Single-residue variants of a nanobody against a bacterial microcompartment protein

The target was a protein of the bacterial microcompartments family, or possibly one domain of it: MSESIGLIETKGLTGSIEASDAMAKAAAVTLVKQISIGGGFLTVLVKGDVGSVKAAVEAGAEAANRVGELVGSNVIARPHEELLKYFGA

The starting nanobody, numbered sequentially rather than by an antibody scheme, was: QVQLQESGGGLVQPGGSLRLSCAASGFKVSKYIMSWVRQAPGEGREWVSSIWEFLGRTYYADSVKGRFTIARDNVKNTLYLLMDSLKSDDTAVYYCARQGFDTRYDSWGQGTQVTVSS

Folding the sequences together gives this model.
Amino acid sequence: MSESIGLIETKGLTGSIEASDAMAKAAAVTLVKQISIGGGFLTVLVKGDVGSVKAAVEAGAEAANRVGELVGSNVIARPHEELLKYFGA
Amino acid sequence: QVQLQESGGGLVQPGGSLRLSCAASGFKVSKYIMSWVRQAPGEGREWVSSIWEFLGRTYYADSVKGRFTIARDNVKNTLYLLMDSLKSDDTAVYYCARQGFDTRYDSWGQGTQVTVSS
């Protein structure tokens, strides 16, 4: 079974934390990793089935935008296995 | 073995331009988050720009946005920083760095000096 990946990108920790919480509450997804890029840019990755990931990302993006600075969001329905390997997922 | 080597630094007048290069070996730049970090005399290291090619994303510090461009050439396995409209505040040693899977910088170059004369 291939899992989908969702991501929420924020500037600032507050939005990243709130998005992570909202994603976990909205659907059956697993938080994979929070990645710090630089300058306060953070990316949170979740995995799960495509429906769960889509619901989680929608909720997470709304939460991040409400309390912080949402930079972007995306769902990768069929991620290449090399992408999963790089994040230890 | 992982190696990063910066070049292209030099002395330039305010308003001028430079192109920094970072030749990489032992890994493919396209598979990692790659960054430029600078250090001015007597100051800590300051993140400048990053590229996450696998996701097609580039990032810039507010202090350089609109003036600097990060790029790469995957055939030459080389990272670039195109610097325009240089200011005296940009004077620093510029380092190329690779971000490891634990999200910390795990490899650094030796640095290249950029000096913007007043």
């Amino acid at each position: 079974m291939s899992e989908s990946i969702g991501l929420i990108e924020t500037k600032g920790l507050t939005g990243s934390i709130e998005a992570s919480d909202a994603m976990a509450k909205a659907a059956a997804v697993t938080l994979v990793k929070q990645i710090s890029i630089g300058g306060g840019f953070l990316t949170v990755l979740v995995k799960g089935d495509v429906g769960s990931v889509k619901a989680a990302v929608e909720a997470g993006a709304e939460a991040a935008n409400r309390v912080g600075e949402l930079v972007g969001s995306n769902v990768i329905a069929r991620p290449h296995e090399e992408l999963l390997k790089y994040f230890g997922a | 073995q992982v190696q990063l080597q910066e070049s292209g630094g030099g002395l330039v007048q305010p308003g001028g331009s430079l192109r920094l290069s970072c030749a990489a070996s032992g890994f493919k730049v396209s598979k990692y988050i790659m960054s430029w970090v600078r250090q001015a005399p007597g100051e800590g290291r300051e993140w400048v720009s990053s590229i996450w090619e696998f996701l097609g994303r580039t990032y810039y510090a507010d202090s350089v946005k609109g003036r600097f461009t990060i790029a790469r050439d995957n055939v030459k396995n080389t990272l670039y920083l195109l610097m325009d409209s240089l200011k005296s505040d940009d004077t620093a040693v510029y380092y190329c760095a690779r971000q490891g899977f634990d999200t910390r910088y795990d490899s650094w170059g030796q640095g290249t000096q950029v000096t913007v004369s007043s």

All structures were computed models of the complex, and all binding outcomes were predictions drawn from them, not measurements.

Trial 1 made Y59M in the binder's CDR2 and was expected to hurt binding severely. The tyrosine had hydrogen-bonded to target E9 and rested against E9, I37 and F41. Methionine offers neither ring nor hydroxyl, but this variant could not be placed reliably on the target, leaving its contacts unknown.

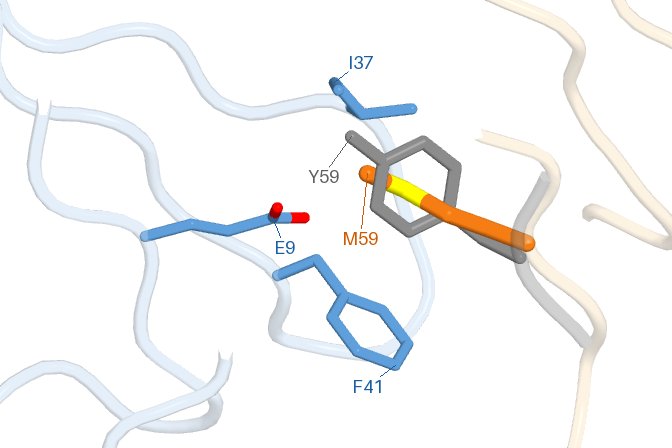
Y59M beside target E9, I37 and F41, with the old side chain gray, the new one orange and target residues blue. Throughout, dashed lines are the polar contacts of just the one model drawn; the discussion ignores those that don't recur across predictions.

In trial 2, Y59I was also expected to hurt greatly. No dependable binding mode emerged, and the short, branched isoleucine probably could not stand in for a flat ring reaching both polar and nonpolar target groups.

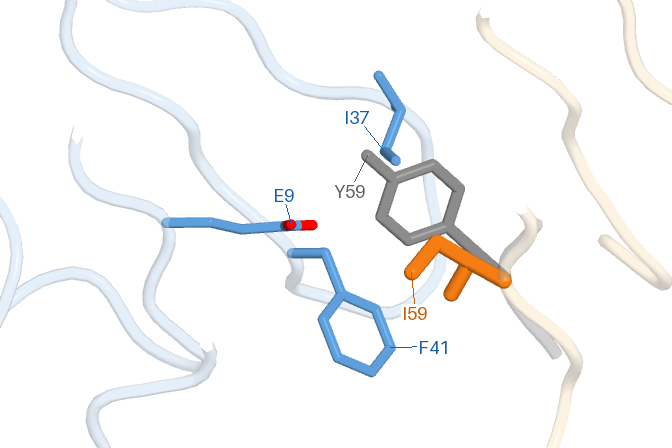
Y59I with target E9, I37 and F41.

Trial 3, R57H in CDR2, was expected to make little difference and was not kept. A salt bridge to target E9 became a hydrogen bond, suggesting that a positive charge was dispensable here.

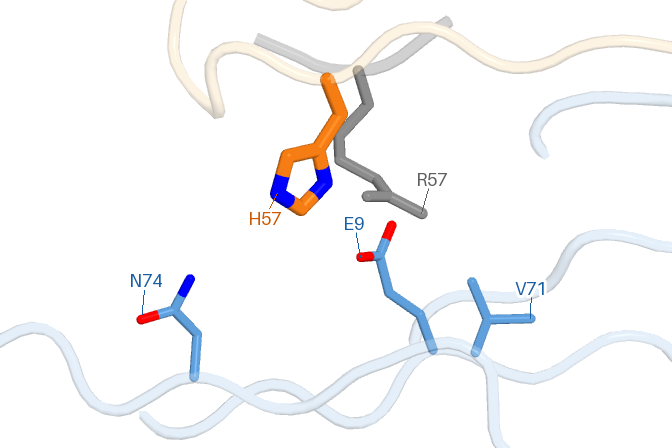
R57H with target E9, V71 and N74.

W52D, the CDR2 edit of trial 4, was expected to hurt badly. The tryptophan had covered target I35, I37, T43 and F87, whereas aspartate gave no trustworthy complex. A small charged group is likely ill suited to this largely hydrophobic patch, where it would shed water without compensation.

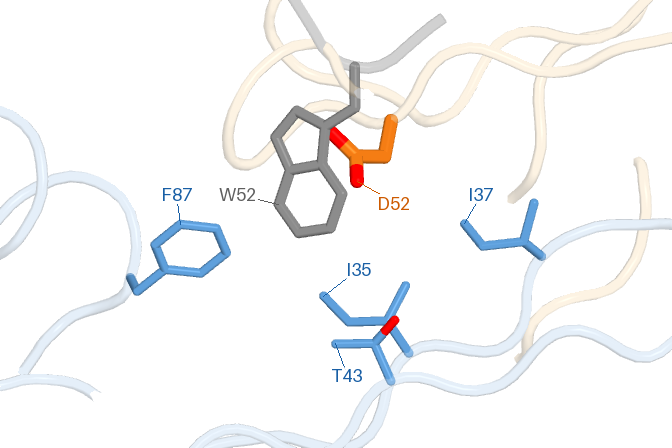
W52D with target I35, I37, T43 and F87.

Trial 5 introduced F101H in CDR3, with no appreciable change expected, so the starting design remained the running best. Histidine preserved both the contact with target Y86 and the backbone hydrogen bond to target K33, apparently serving as an adequate replacement ring.

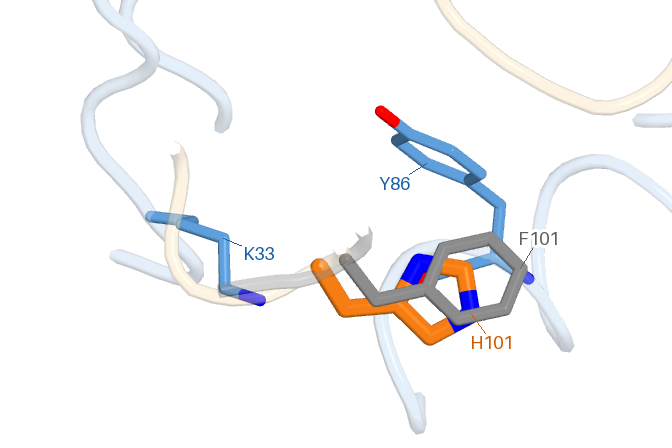
F101H with target K33 and Y86.

In trial 6, F54L in CDR2 was expected to help, and the variant became the running best. Phenylalanine had leaned on target L83, while leucine reached H80 and E82 as well, perhaps because it fitted more easily against the start of that helix. Elsewhere, binder I33 gained contact with target I37 and a backbone hydrogen bond to Y86, and binder F101 met target K85.

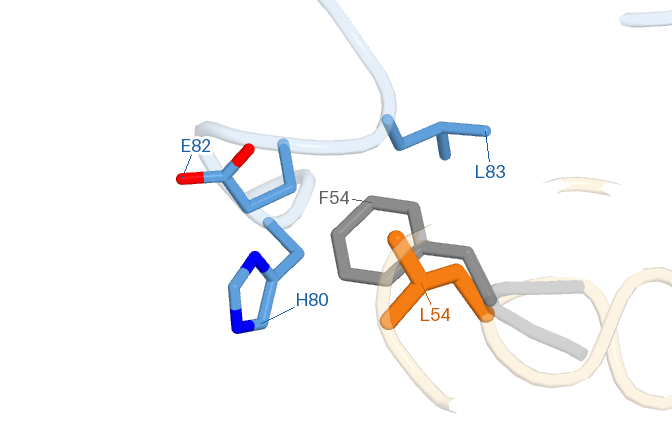
F54L with target H80, E82 and L83.

Trial 7 added G100S in CDR3, which was expected to be neutral and was set aside. Like glycine, serine only grazed target Y86. Changes elsewhere may have offset one another: binder K31 gained a salt bridge to target E82, for example, while binder I33 lost its new contacts.

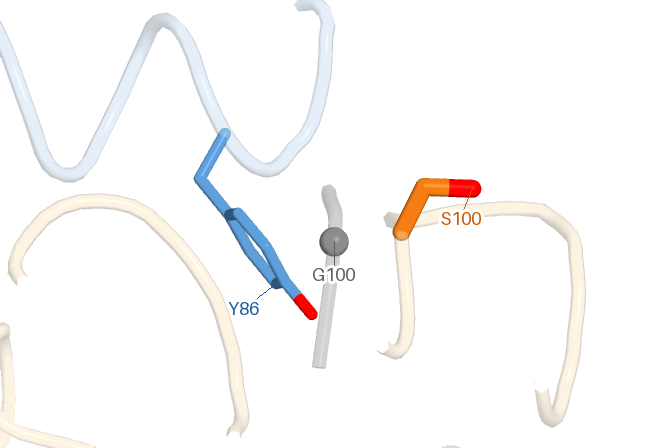
G100S with target Y86.

F101W, in trial 8, was expected to hurt. Phenylalanine had lain against target K85 and Y86; tryptophan instead touched K33, Y86 and F87 and made a backbone hydrogen bond to K33. However, binder I33 lost its contact with target I37 and its bond to Y86, and binder W52 left target L83. The larger ring may have been accommodated at its neighbors' expense.

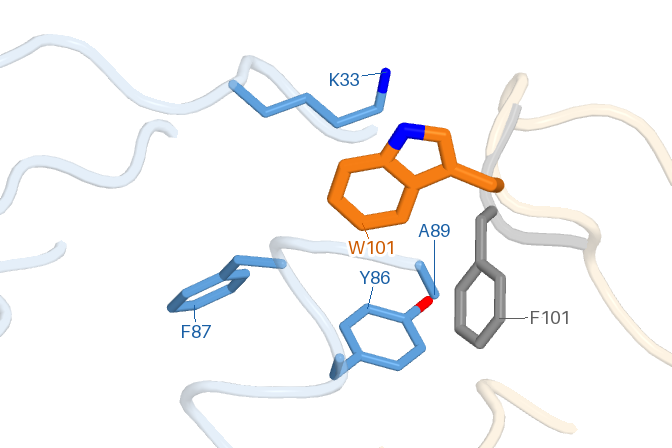
F101W with target K33, Y86, F87 and A89, the old binder overlaid on the new pose.

Trial 9 placed Q99L in CDR3, an edit expected to help, and it joined F54L in the running best. Glutamine's hydrogen bond to the backbone of target S36 disappeared, while the backbone bond to target Y86 persisted. These contacts did not explain the gain, although leucine may cost less to bury than a polar amide.

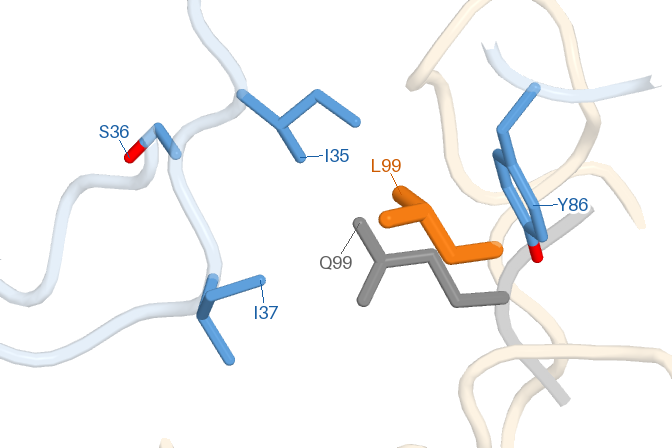
Q99L with target I35, S36, I37 and Y86.

In trial 10, Y59G was expected to hurt. Glycine kept none of the tyrosine's hold on target E9, I37 and F41, and binder W52 parted from target I37 and T43. New hydrogen bonds from binder W47 and Y105 to the backbone of target I37 apparently did not make up for the missing side chain.

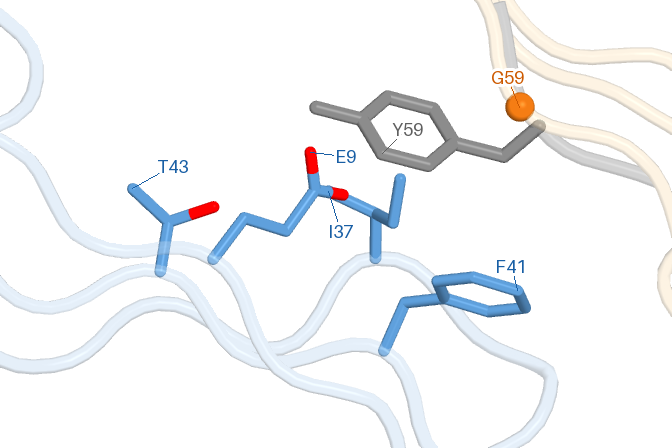
Y59G with target E9, I37, F41 and T43.

Trial 11, Y105V in CDR3, was expected neither to help nor to hurt and was not retained. Tyrosine had merely brushed target I37, and valine made no consistent contact, so there was probably little to lose.

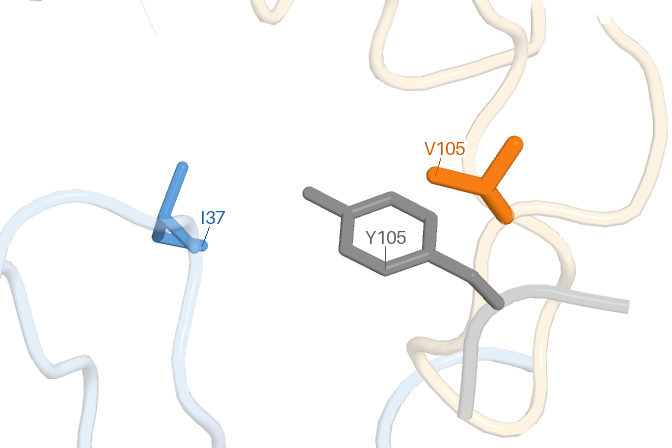
Y105V with target I37.

Y59F followed in trial 12 and was expected to hurt. The ring still lay against target I37 and F41, but the interaction with E9 was gone, and binder W52 lost contact with target I35. Because the edit removed only the hydroxyl, it pointed to a real contribution from the hydrogen bond to target E9, consistent with every replacement at this position.

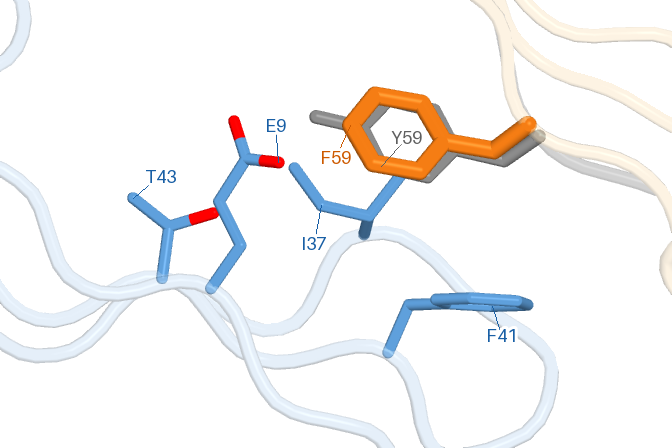
Y59F with target E9, I37, F41 and T43.

With I33V in CDR1, trial 13 left expected binding about level, and isoleucine stayed. Valine kept the contacts with target I37 and Y86 and the backbone hydrogen bond to Y86, suggesting that either branched hydrophobic residue sufficed.

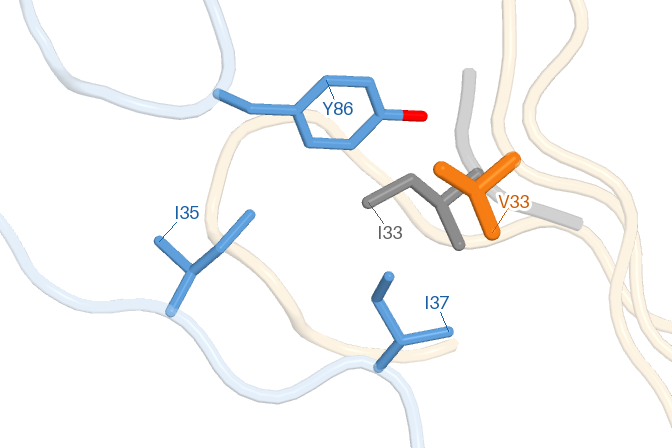
I33V with target I35, I37 and Y86.

Trial 14 made G100Y, which was expected to hurt severely. Glycine had lightly touched target Y86, but tyrosine found no stable partner. Binder I33 lost its bond to target Y86, and binder W52 and R57 lost packing against target L83 and E9, respectively. Since serine had been tolerated, the likely problem was bulk that disturbed the loop.

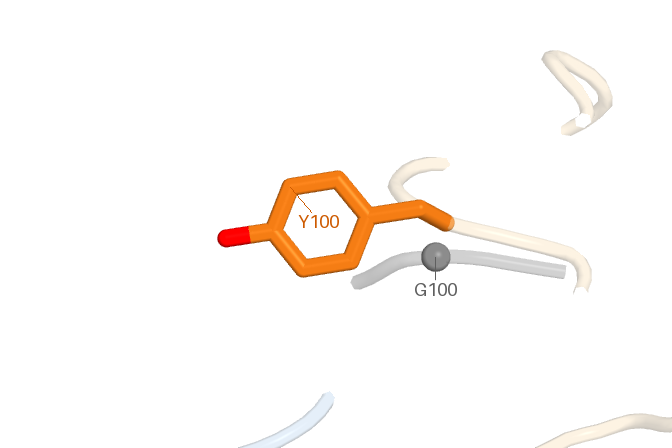
G100Y, with no target residue near enough to be drawn.

In trial 15, K31D in CDR1 was expected to have little effect and was not carried forward. Both side chains touched target E82, although aspartate brought a like charge close to it. The contacts did not explain this tolerance; surrounding water may have screened the repulsion.

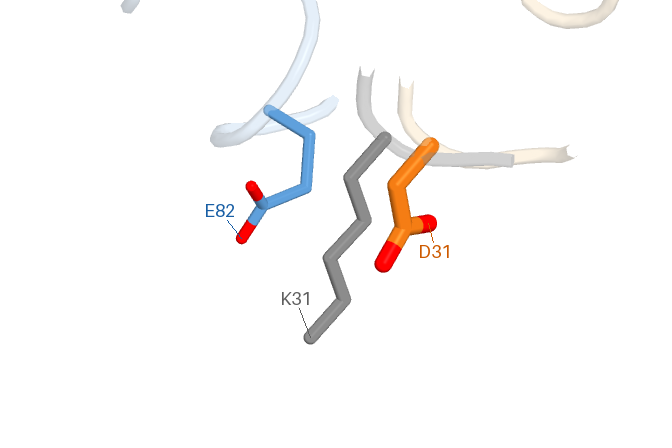
K31D with target E82.

F101M, the edit of trial 16, was expected to hurt. Methionine retained target Y86 and formed a backbone hydrogen bond to target K33, but it gave up K85, and binder I33 lost its bond to target Y86. Taken with histidine and tryptophan, this suggested a preference for a modest ring over a flexible chain or a larger ring.

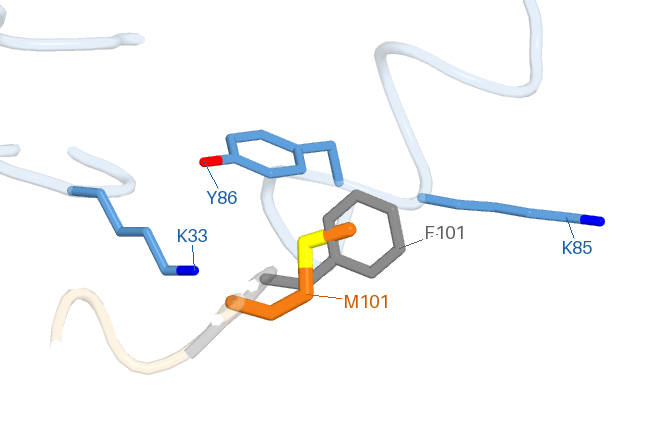
F101M with target K33, K85 and Y86.

Trial 17 introduced R57S, which was expected to help and entered the running best. Serine replaced the salt bridge to target E9 with a hydrogen bond, while binder L55 gained contact with target E9 and binder F101 with target E82. As histidine had been neutral, losing the charge was probably not the whole explanation. A small hydrogen-bond donor may have satisfied the glutamate while leaving its neighbors room to settle.

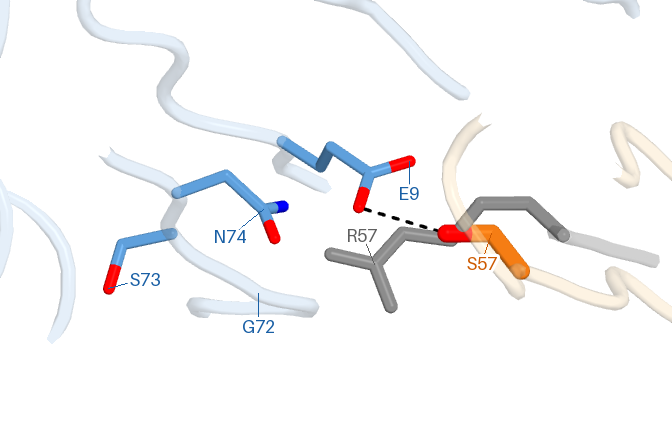
R57S with target E9, G72, S73 and N74.

The overall best design combined F54L, R57S and Q99L, had a confidently modeled interface, and was predicted to bind far better than the start. Its sequence was: QVQLQESGGGLVQPGGSLRLSCAASGFKVSKYIMSWVRQAPGEGREWVSSIWELLGSTYYADSVKGRFTIARDNVKNTLYLLMDSLKSDDTAVYYCARLGFDTRYDSWGQGTQVTVSS

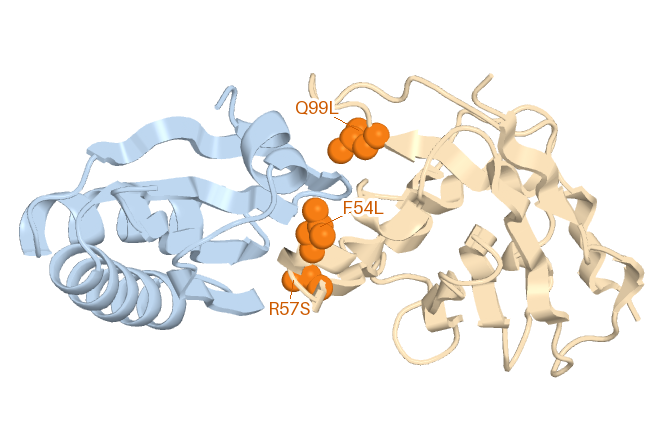
The whole final complex, with the target pale blue, the binder pale orange and side chains that differ from the start as orange spheres.

Overall, the predictions favored a binder that covered the hydrophobic surface of the target's strands and adjoining helix while hydrogen-bonding to target E9. CDR2 carried much of this interface, with tryptophan at 52 over target I35, I37, T43, Y86 and F87, and tyrosine at 59 supplying both a ring and a hydroxyl. Small, polar serine was preferred at binder position 57, leucine at 54 and 99 against the helix, a modest ring at 101, a branched hydrophobic residue at 33 and a small residue at 100. Binder W47 on target G38, G39 and F41, binder L55 on target L7, E9 and N74, binder T103 on target I35, and the salt bridge from binder D62 to target K11 also formed part of the interface but were never varied. Binder positions 31 and 105 tolerated the edits tried. The predictions disfavored aspartate at 52, every tested replacement of Y59, bulk at 100, and tryptophan or methionine at 101.